Q: The target is prebacteriocin: MINHGAVKQLLDQLSQAYGDPEVKQSAAAQKMIFASAQELEKSQDCDLVATKLCKEMVLSYWFHQNNFPKALIVLHHQIKSRAIKYDAMAITSMMLTSWF

The starting binder is this nanobody: QVQLVESGGGSVQPGESLRLSCQASGRIFFINSMAWYRQAPGKQRELVARIRDSGSTEYGDSAWGRFTISRDNTRNTVYLQMTSLNVEDTAVYYCNGDFVSVSNDGLAEDYWGRGTQVTVSS

The two are predicted to dock like this:
Amino acid sequence: MINHGAVKQLLDQLSQAYGDPEVKQSAAAQKMIFASAQELEKSQDCDLVATKLCKEMVLSYWFHQNNFPKALIVLHHQIKSRAIKYDAMAITSMMLTSWF
Amino acid sequence: QVQLVESGGGSVQPGESLRLSCQASGRIFFINSMAWYRQAPGKQRELVARIRDSGSTEYGDSAWGRFTISRDNTRNTVYLQMTSLNVEDTAVYYCNGDFVSVSNDGLAEDYWGRGTQVTVSS
Repeated sequence: MINHGAVKQLLDQLSQAYGDPEVKQSAAAQKMIFASAQELEKSQDCDLVATKLCKEMVLSYWFHQNNFPKALIVLHHQIKSRAIKYDAMAITSMMLTSWF
Repeated sequence: QVQLVESGGGSVQPGESLRLSCQASGRIFFINSMAWYRQAPGKQRELVARIRDSGSTEYGDSAWGRFTISRDNTRNTVYLQMTSLNVEDTAVYYCNGDFVSVSNDGLAEDYWGRGTQVTVSS
């Protein structure tokens, strides 16, 4: 059963981050957020979308630290509980291990 | 499909007030801005007021000091409060929206309503 309230909440969080002035200055950040919104509309799976997005944001942070929008840190904090199967720290560890 | 529907137009006498409403509907991901434009007979369409996602507003010369734009984000609705109306305000008033939809490639698109007639006559 799809939780329409959770989908709307996540879409609103994505939309809010999309409009942040720092995010607007980064085409990569806007593209990442918009792709998540499109996937959420198609799948209606909040946990999967949050997990994928958290992974993308952590990876982006590690490679682009000097200009990482603070609104993405806020977004990550807002959605990380939905990524219960793929903890952001565990995902970060697996990503770093694979990298090396 | 995204739609903009205006309401609140009508006939009034000089000095009276009107409040226009425009409700946006459809699959809208992000609203960059909403605005009111007007076109009087024989004239070019002109900006009356705009409100951006930041809340900042812009007014055309004809509206300065008399008209107020506001927005209700929970309803995707923009309002134009018009006061001290005069005959020169007679026009069709159009709602405009600069929206991002999840059904396109992330490009913002301008959307227009069909307009609502405002007539000021003694």

A: Every structure and outcome discussed here is a computed prediction, not an experimental measurement.

Q: Numbering sequentially along each chain, binder F29 in CDR1 packs against target L14, S15, Y18, F34 and A37, with a backbone hydrogen bond to S15. Binder V100 in CDR3 rests on target F34. Is the predicted effect of F29K with V100D on affinity positive, negative or null?

A: Strongly negative. The mutant has no reliable placement on the target. Burying charges against a largely hydrophobic patch is probably costly.

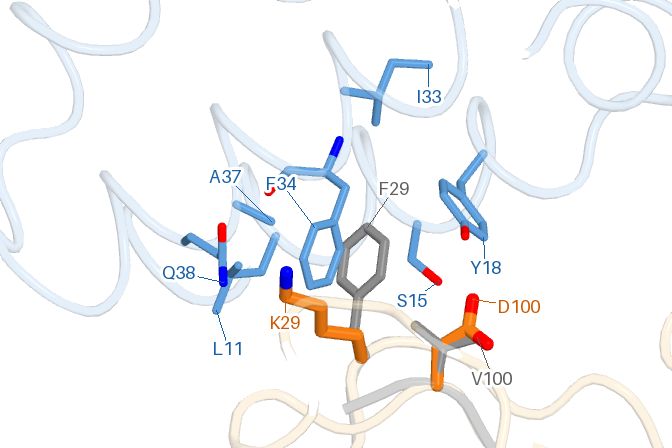
F29K and V100D overlaid on the parent's pose, with old side chains gray, new ones orange, and target residues, including Y18, F34 and A37, blue. Throughout, dashed lines are the polar contacts of just the one model drawn; the description keeps to bonds found in a majority of the models.

Q: F29I with V100T replaces the same contacts without adding charge. My colleague expects poorer binding than with the parent sequence. Do the predictions agree?

A: Yes, far poorer, and no convincing pose emerges. Losing the aromatic ring, adding a hydroxyl beside target F34, or both may spoil the packing.

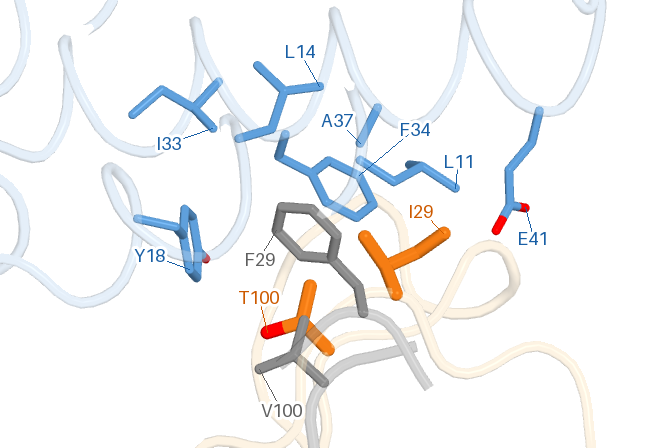
F29I and V100T near target L14, Y18, F34 and A37.

Q: Binder D53 in CDR2 forms a salt bridge with target K24, while G106 in CDR3 grazes target F34. Is the D53L, G106P mutant predicted to bind worse?

A: Yes, much worse, with an uncertain pose. Leucine cannot form the salt bridge, and proline may distort the loop, but their effects cannot be separated here.

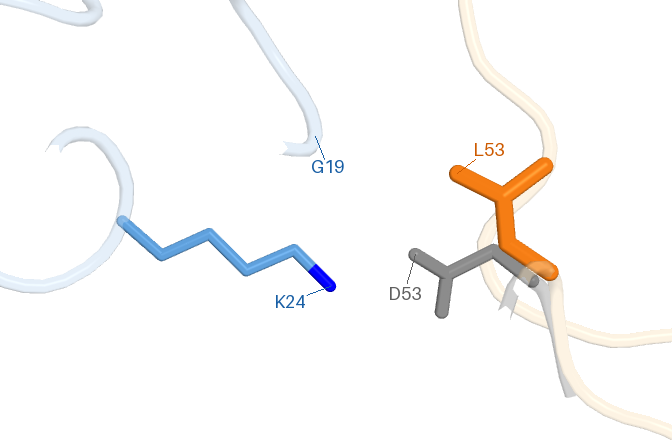
D53L overlaid on the parent's pose, with target G19 and K24.

Q: F29L alone replaces the ring lying against target Y18 and F34. Is the modelled binder stronger or weaker?

A: Far weaker, with no dependable pose. Leucine is hydrophobic too, so this patch seems to need the size and flat shape of phenylalanine.

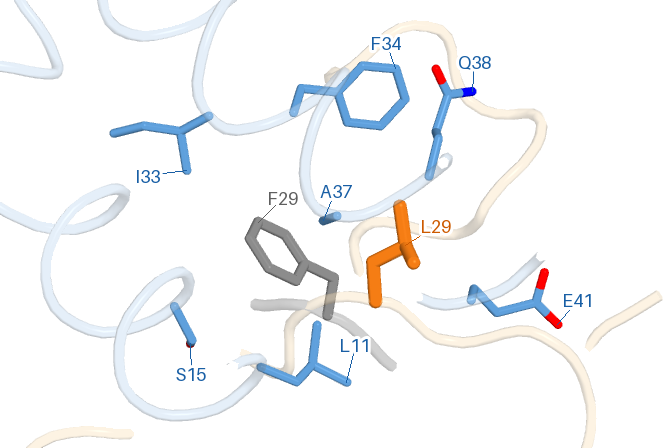
F29L near target S15, I33, F34 and A37.

Q: Binder F30 in CDR1 lies against target Y18, G19 and K24, and D105 in CDR3 brushes target F34. If I drop F30M with D105L from my panel, do I miss a better binder?

A: No, predicted binding declines sharply. The contacts are unresolved, though flexible methionine may be a poor substitute for a rigid ring, and D105L could also contribute.

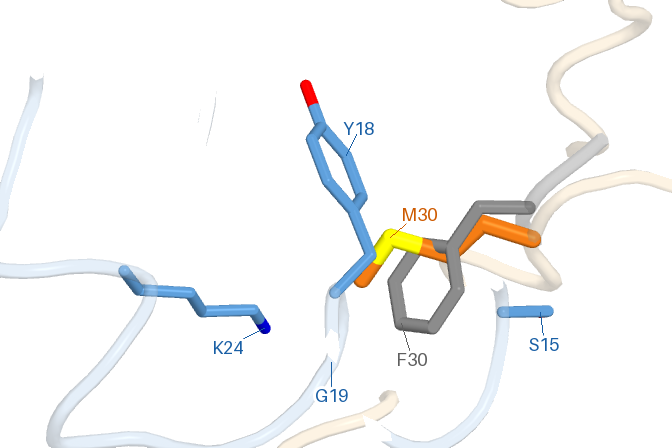
F30M beside target S15, Y18, G19 and K24.

Q: Binder V102 in CDR3 contacts target A37, Q38 and E41, with a backbone hydrogen bond to Q38. What effect does V102I have on computed affinity?

A: A positive one, so V102I enters the parent sequence. Isoleucine keeps the hydrogen bond and packs against target A37 and E41. Its extra carbon may fit this helix surface better, although no new contact explains the gain.

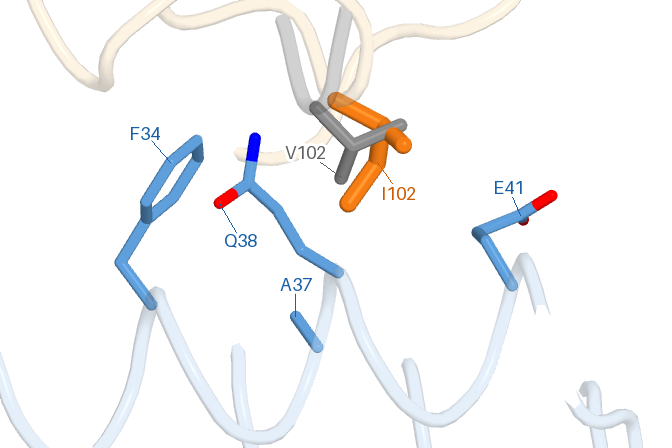
V102I beside target F34, A37, Q38 and E41.

Q: F30V removes the ring next to target Y18, and N104T changes a CDR3 residue with a backbone hydrogen bond to target Q38. Does the pair weaken binding, as my colleague thinks?

A: Yes, the predicted loss is large, and the mutant cannot be placed reliably. Valine may be too short to cover the ring's surface, while the share due to N104T is unknown.

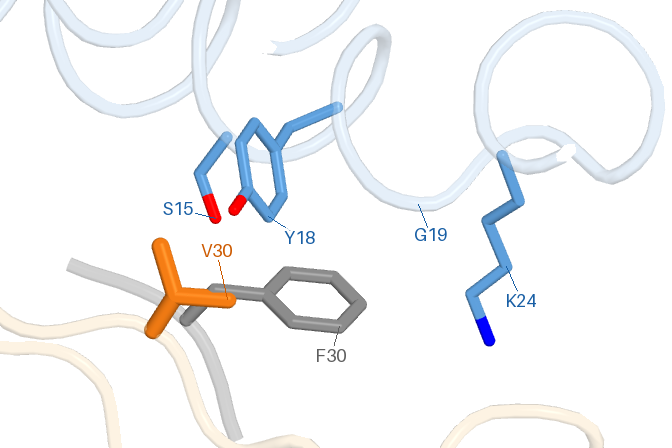
F30V overlaid on the parent's pose, with target Y18, G19 and K24.

Q: F30Y adds a hydroxyl to that ring, while D53R reverses the charge paired with target K24. Is this mutant worse than the parent sequence?

A: Yes, it is predicted to bind worse. Binder Y30 keeps the ring's contacts and adds target S15, and binder G106 gains a backbone hydrogen bond to target Y18. However, binder R53 only skims target S15, so the lost salt bridge is a plausible cause.

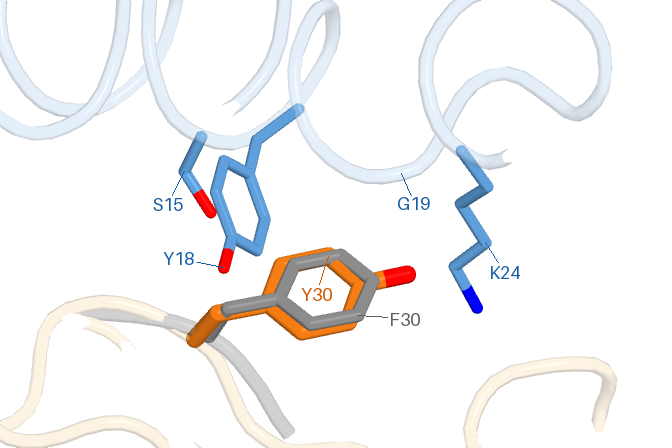
F30Y beside target S15, Y18, G19 and K24.

Q: Binder R27 in CDR1 packs against target E41 and forms a salt bridge with it. Does R27K, together with D53L opposite target K24, give a stronger or weaker binder?

A: A weaker one, by prediction. Binder K27 keeps the bridge but not the packing, and L53 makes no lasting contact. Those losses probably outweigh a new backbone hydrogen bond between binder G106 and target Y18.

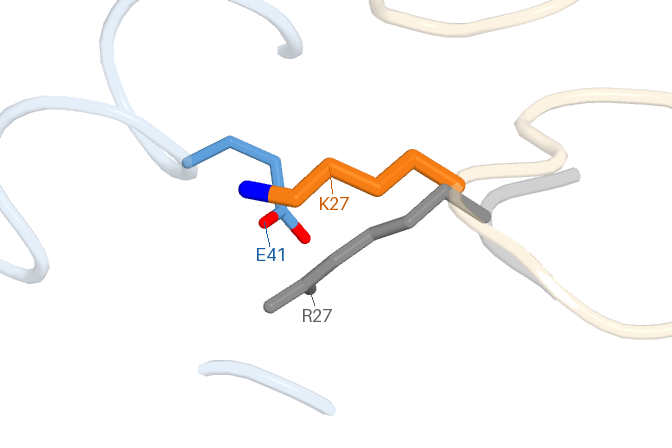
R27K beside target E41.

Q: Binder G106 lightly touches target Y18 and F34 in the parent sequence. Would skipping G106S mean missing a better binder?

A: No, modelled binding declines. Serine only grazes target F34, against which binder L107 now packs. Binder F30 loses its packing on target K24, and binder I102 and N104 lose their backbone hydrogen bonds to target Q38. Serine seems to shift the binder while offering little itself.

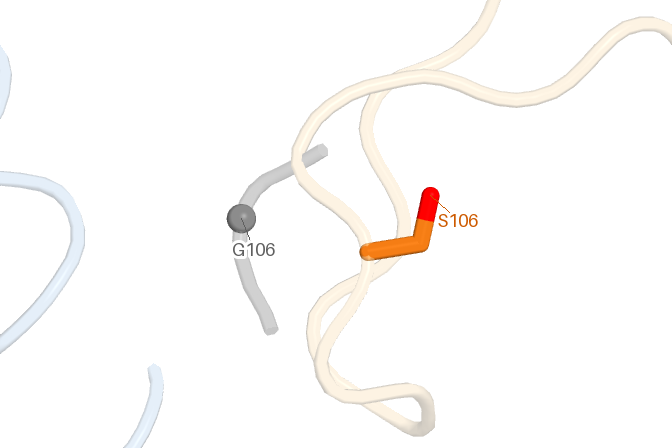
G106S, with the old binder overlaid on the new pose and no target residue close enough to draw.

Q: G106Q changes that same glycine, alongside F29L at the patch around target Y18 and F34. Is the expected effect on affinity positive, negative or null?

A: Strongly negative, with no trustworthy pose. F29L causes a large loss alone, so this says little about glutamine.

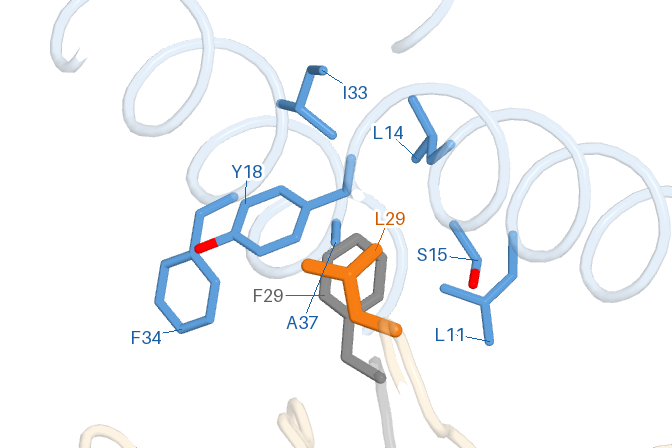
F29L near target L14, S15, Y18, F34 and A37.

Q: F30M replaces the ring by target Y18 and K24, and I102V restores valine against target A37 and E41. My colleague suspects poorer binding. Is that so?

A: Yes, far poorer in the prediction, and the contacts are uncertain. Undoing a helpful edit probably costs something, but the starting binder docks with valine, which points to F30M for the lost pose.

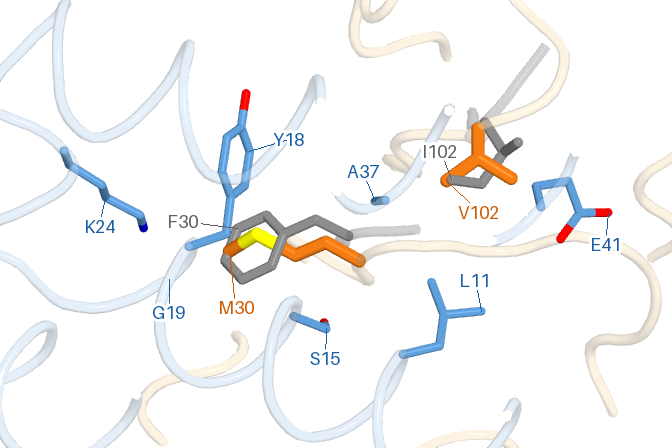
I102V and F30M with target Y18, G19, K24, A37 and E41.

Q: V100L enlarges a side chain resting on target F34, and G106R replaces the glycine skimming target Y18 and F34. Is predicted binding worse?

A: Yes, worse. Binder L100 adds target Y18 and binder I102 reaches target L11, but the arginine finds no steady partner. Binder F30 loses its packing on target K24, and I102 its hydrogen bond to target Q38. The new contacts apparently come at the expense of more useful ones.

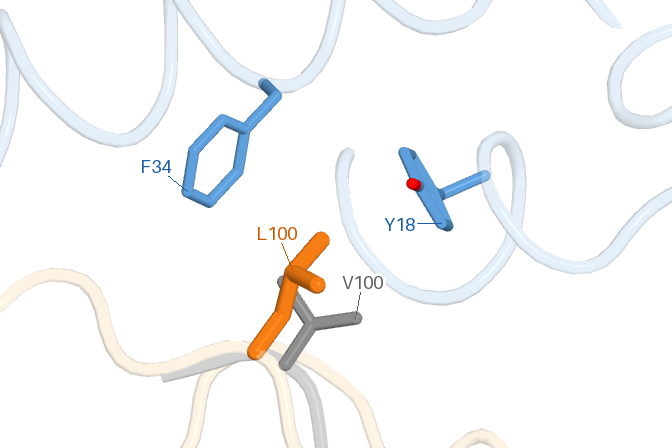
V100L beside target Y18 and F34.

Q: F30I removes the ring facing target Y18, G19 and K24, while V100F adds one at the contact with target F34. Stronger or weaker?

A: Much weaker, as computed, with no settled placement. Isoleucine may not reproduce the flat contact, and phenylalanine may crowd position 100.

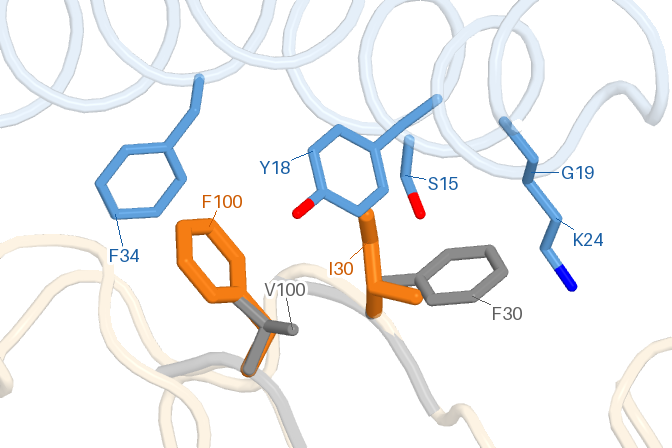
F30I and V100F overlaid on the parent's pose, with target Y18, K24 and F34.

Q: Binder S101 in CDR3 brushes target F34, and binder G106 brushes target Y18 and F34. Would dropping S101N with G106W mean missing a better binder?

A: Yes, keep it. Predicted binding improves, and both edits join the parent sequence. Binder W106 packs against target A27, Q30, K31 and F34, with a backbone hydrogen bond to Y18. Binder F29 adds target I33, though binder N104 loses its hydrogen bond to target Q38. Since binder N101 still makes little contact, tryptophan's broad ring is the likelier contributor, but neither edit appears alone.

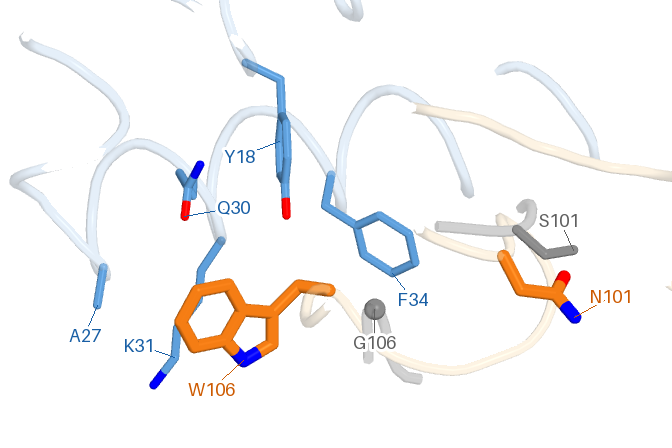
G106W and S101N with target Y18, A27, Q30, K31 and F34.

Q: Binder F99 in CDR3 has no steady target contact, and N104 now only grazes target F34 and Q38. Is the effect of F99I with N104R positive, negative or null?

A: Positive for predicted affinity, and both are carried forward. Isoleucine still makes no steady contact, and arginine only grazes the same residues, so the contacts do not explain the improvement.

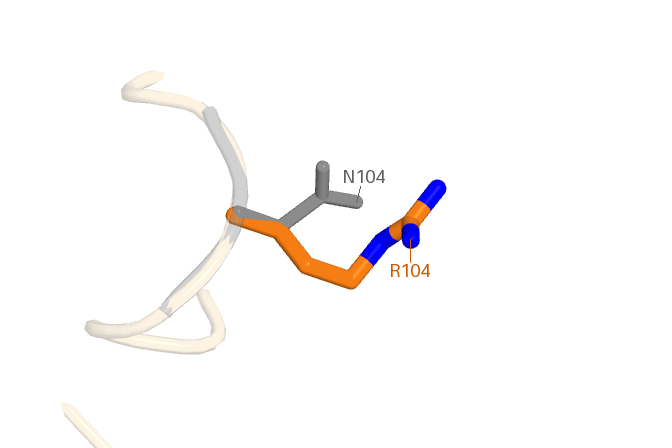
N104R, with no target residue close enough to draw.

Q: Which design is best overall?

A: The one carrying F99I, S101N, V102I, N104R and G106W. It is predicted to bind far better than the start, with moderate confidence in the modelled interface.

Its sequence is: QVQLVESGGGSVQPGESLRLSCQASGRIFFINSMAWYRQAPGKQRELVARIRDSGSTEYGDSAWGRFTISRDNTRNTVYLQMTSLNVEDTAVYYCNGDIVNISRDWLAEDYWGRGTQVTVSS

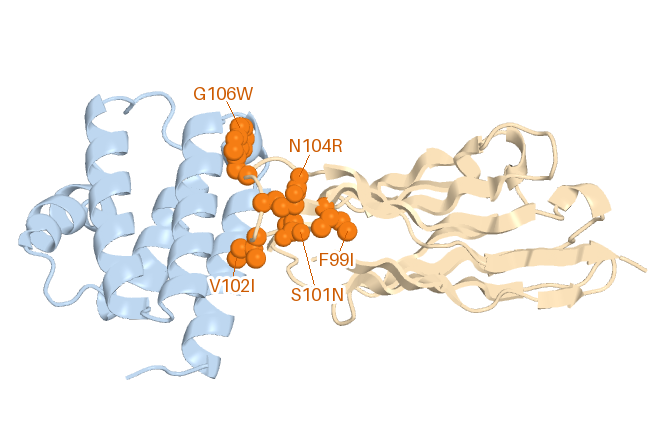
The final complex, with the target pale blue, the binder pale orange, and side chains that differ from the start as orange spheres.

Q: What does this target want from a binder?

A: The predictions favor aromatic rings across its helical face: binder F29 against target L14, Y18, F34 and A37, binder F30 against target Y18, G19 and K24, and probably binder W106 against target A27, Q30, K31 and F34. In CDR3 they also favor valine at 100 and isoleucine at 102, with its backbone hydrogen bond to target Q38. Complementary charges complete the site, pairing binder R27 with target E41 and binder D53 with target K24.

They disfavor leucine at binder position 29 and serine at 106. On the less certain evidence of paired edits, they also argue against other nonaromatic residues at 29 or 30, polar or bulkier side chains at 100, and giving up the negative charge at 53.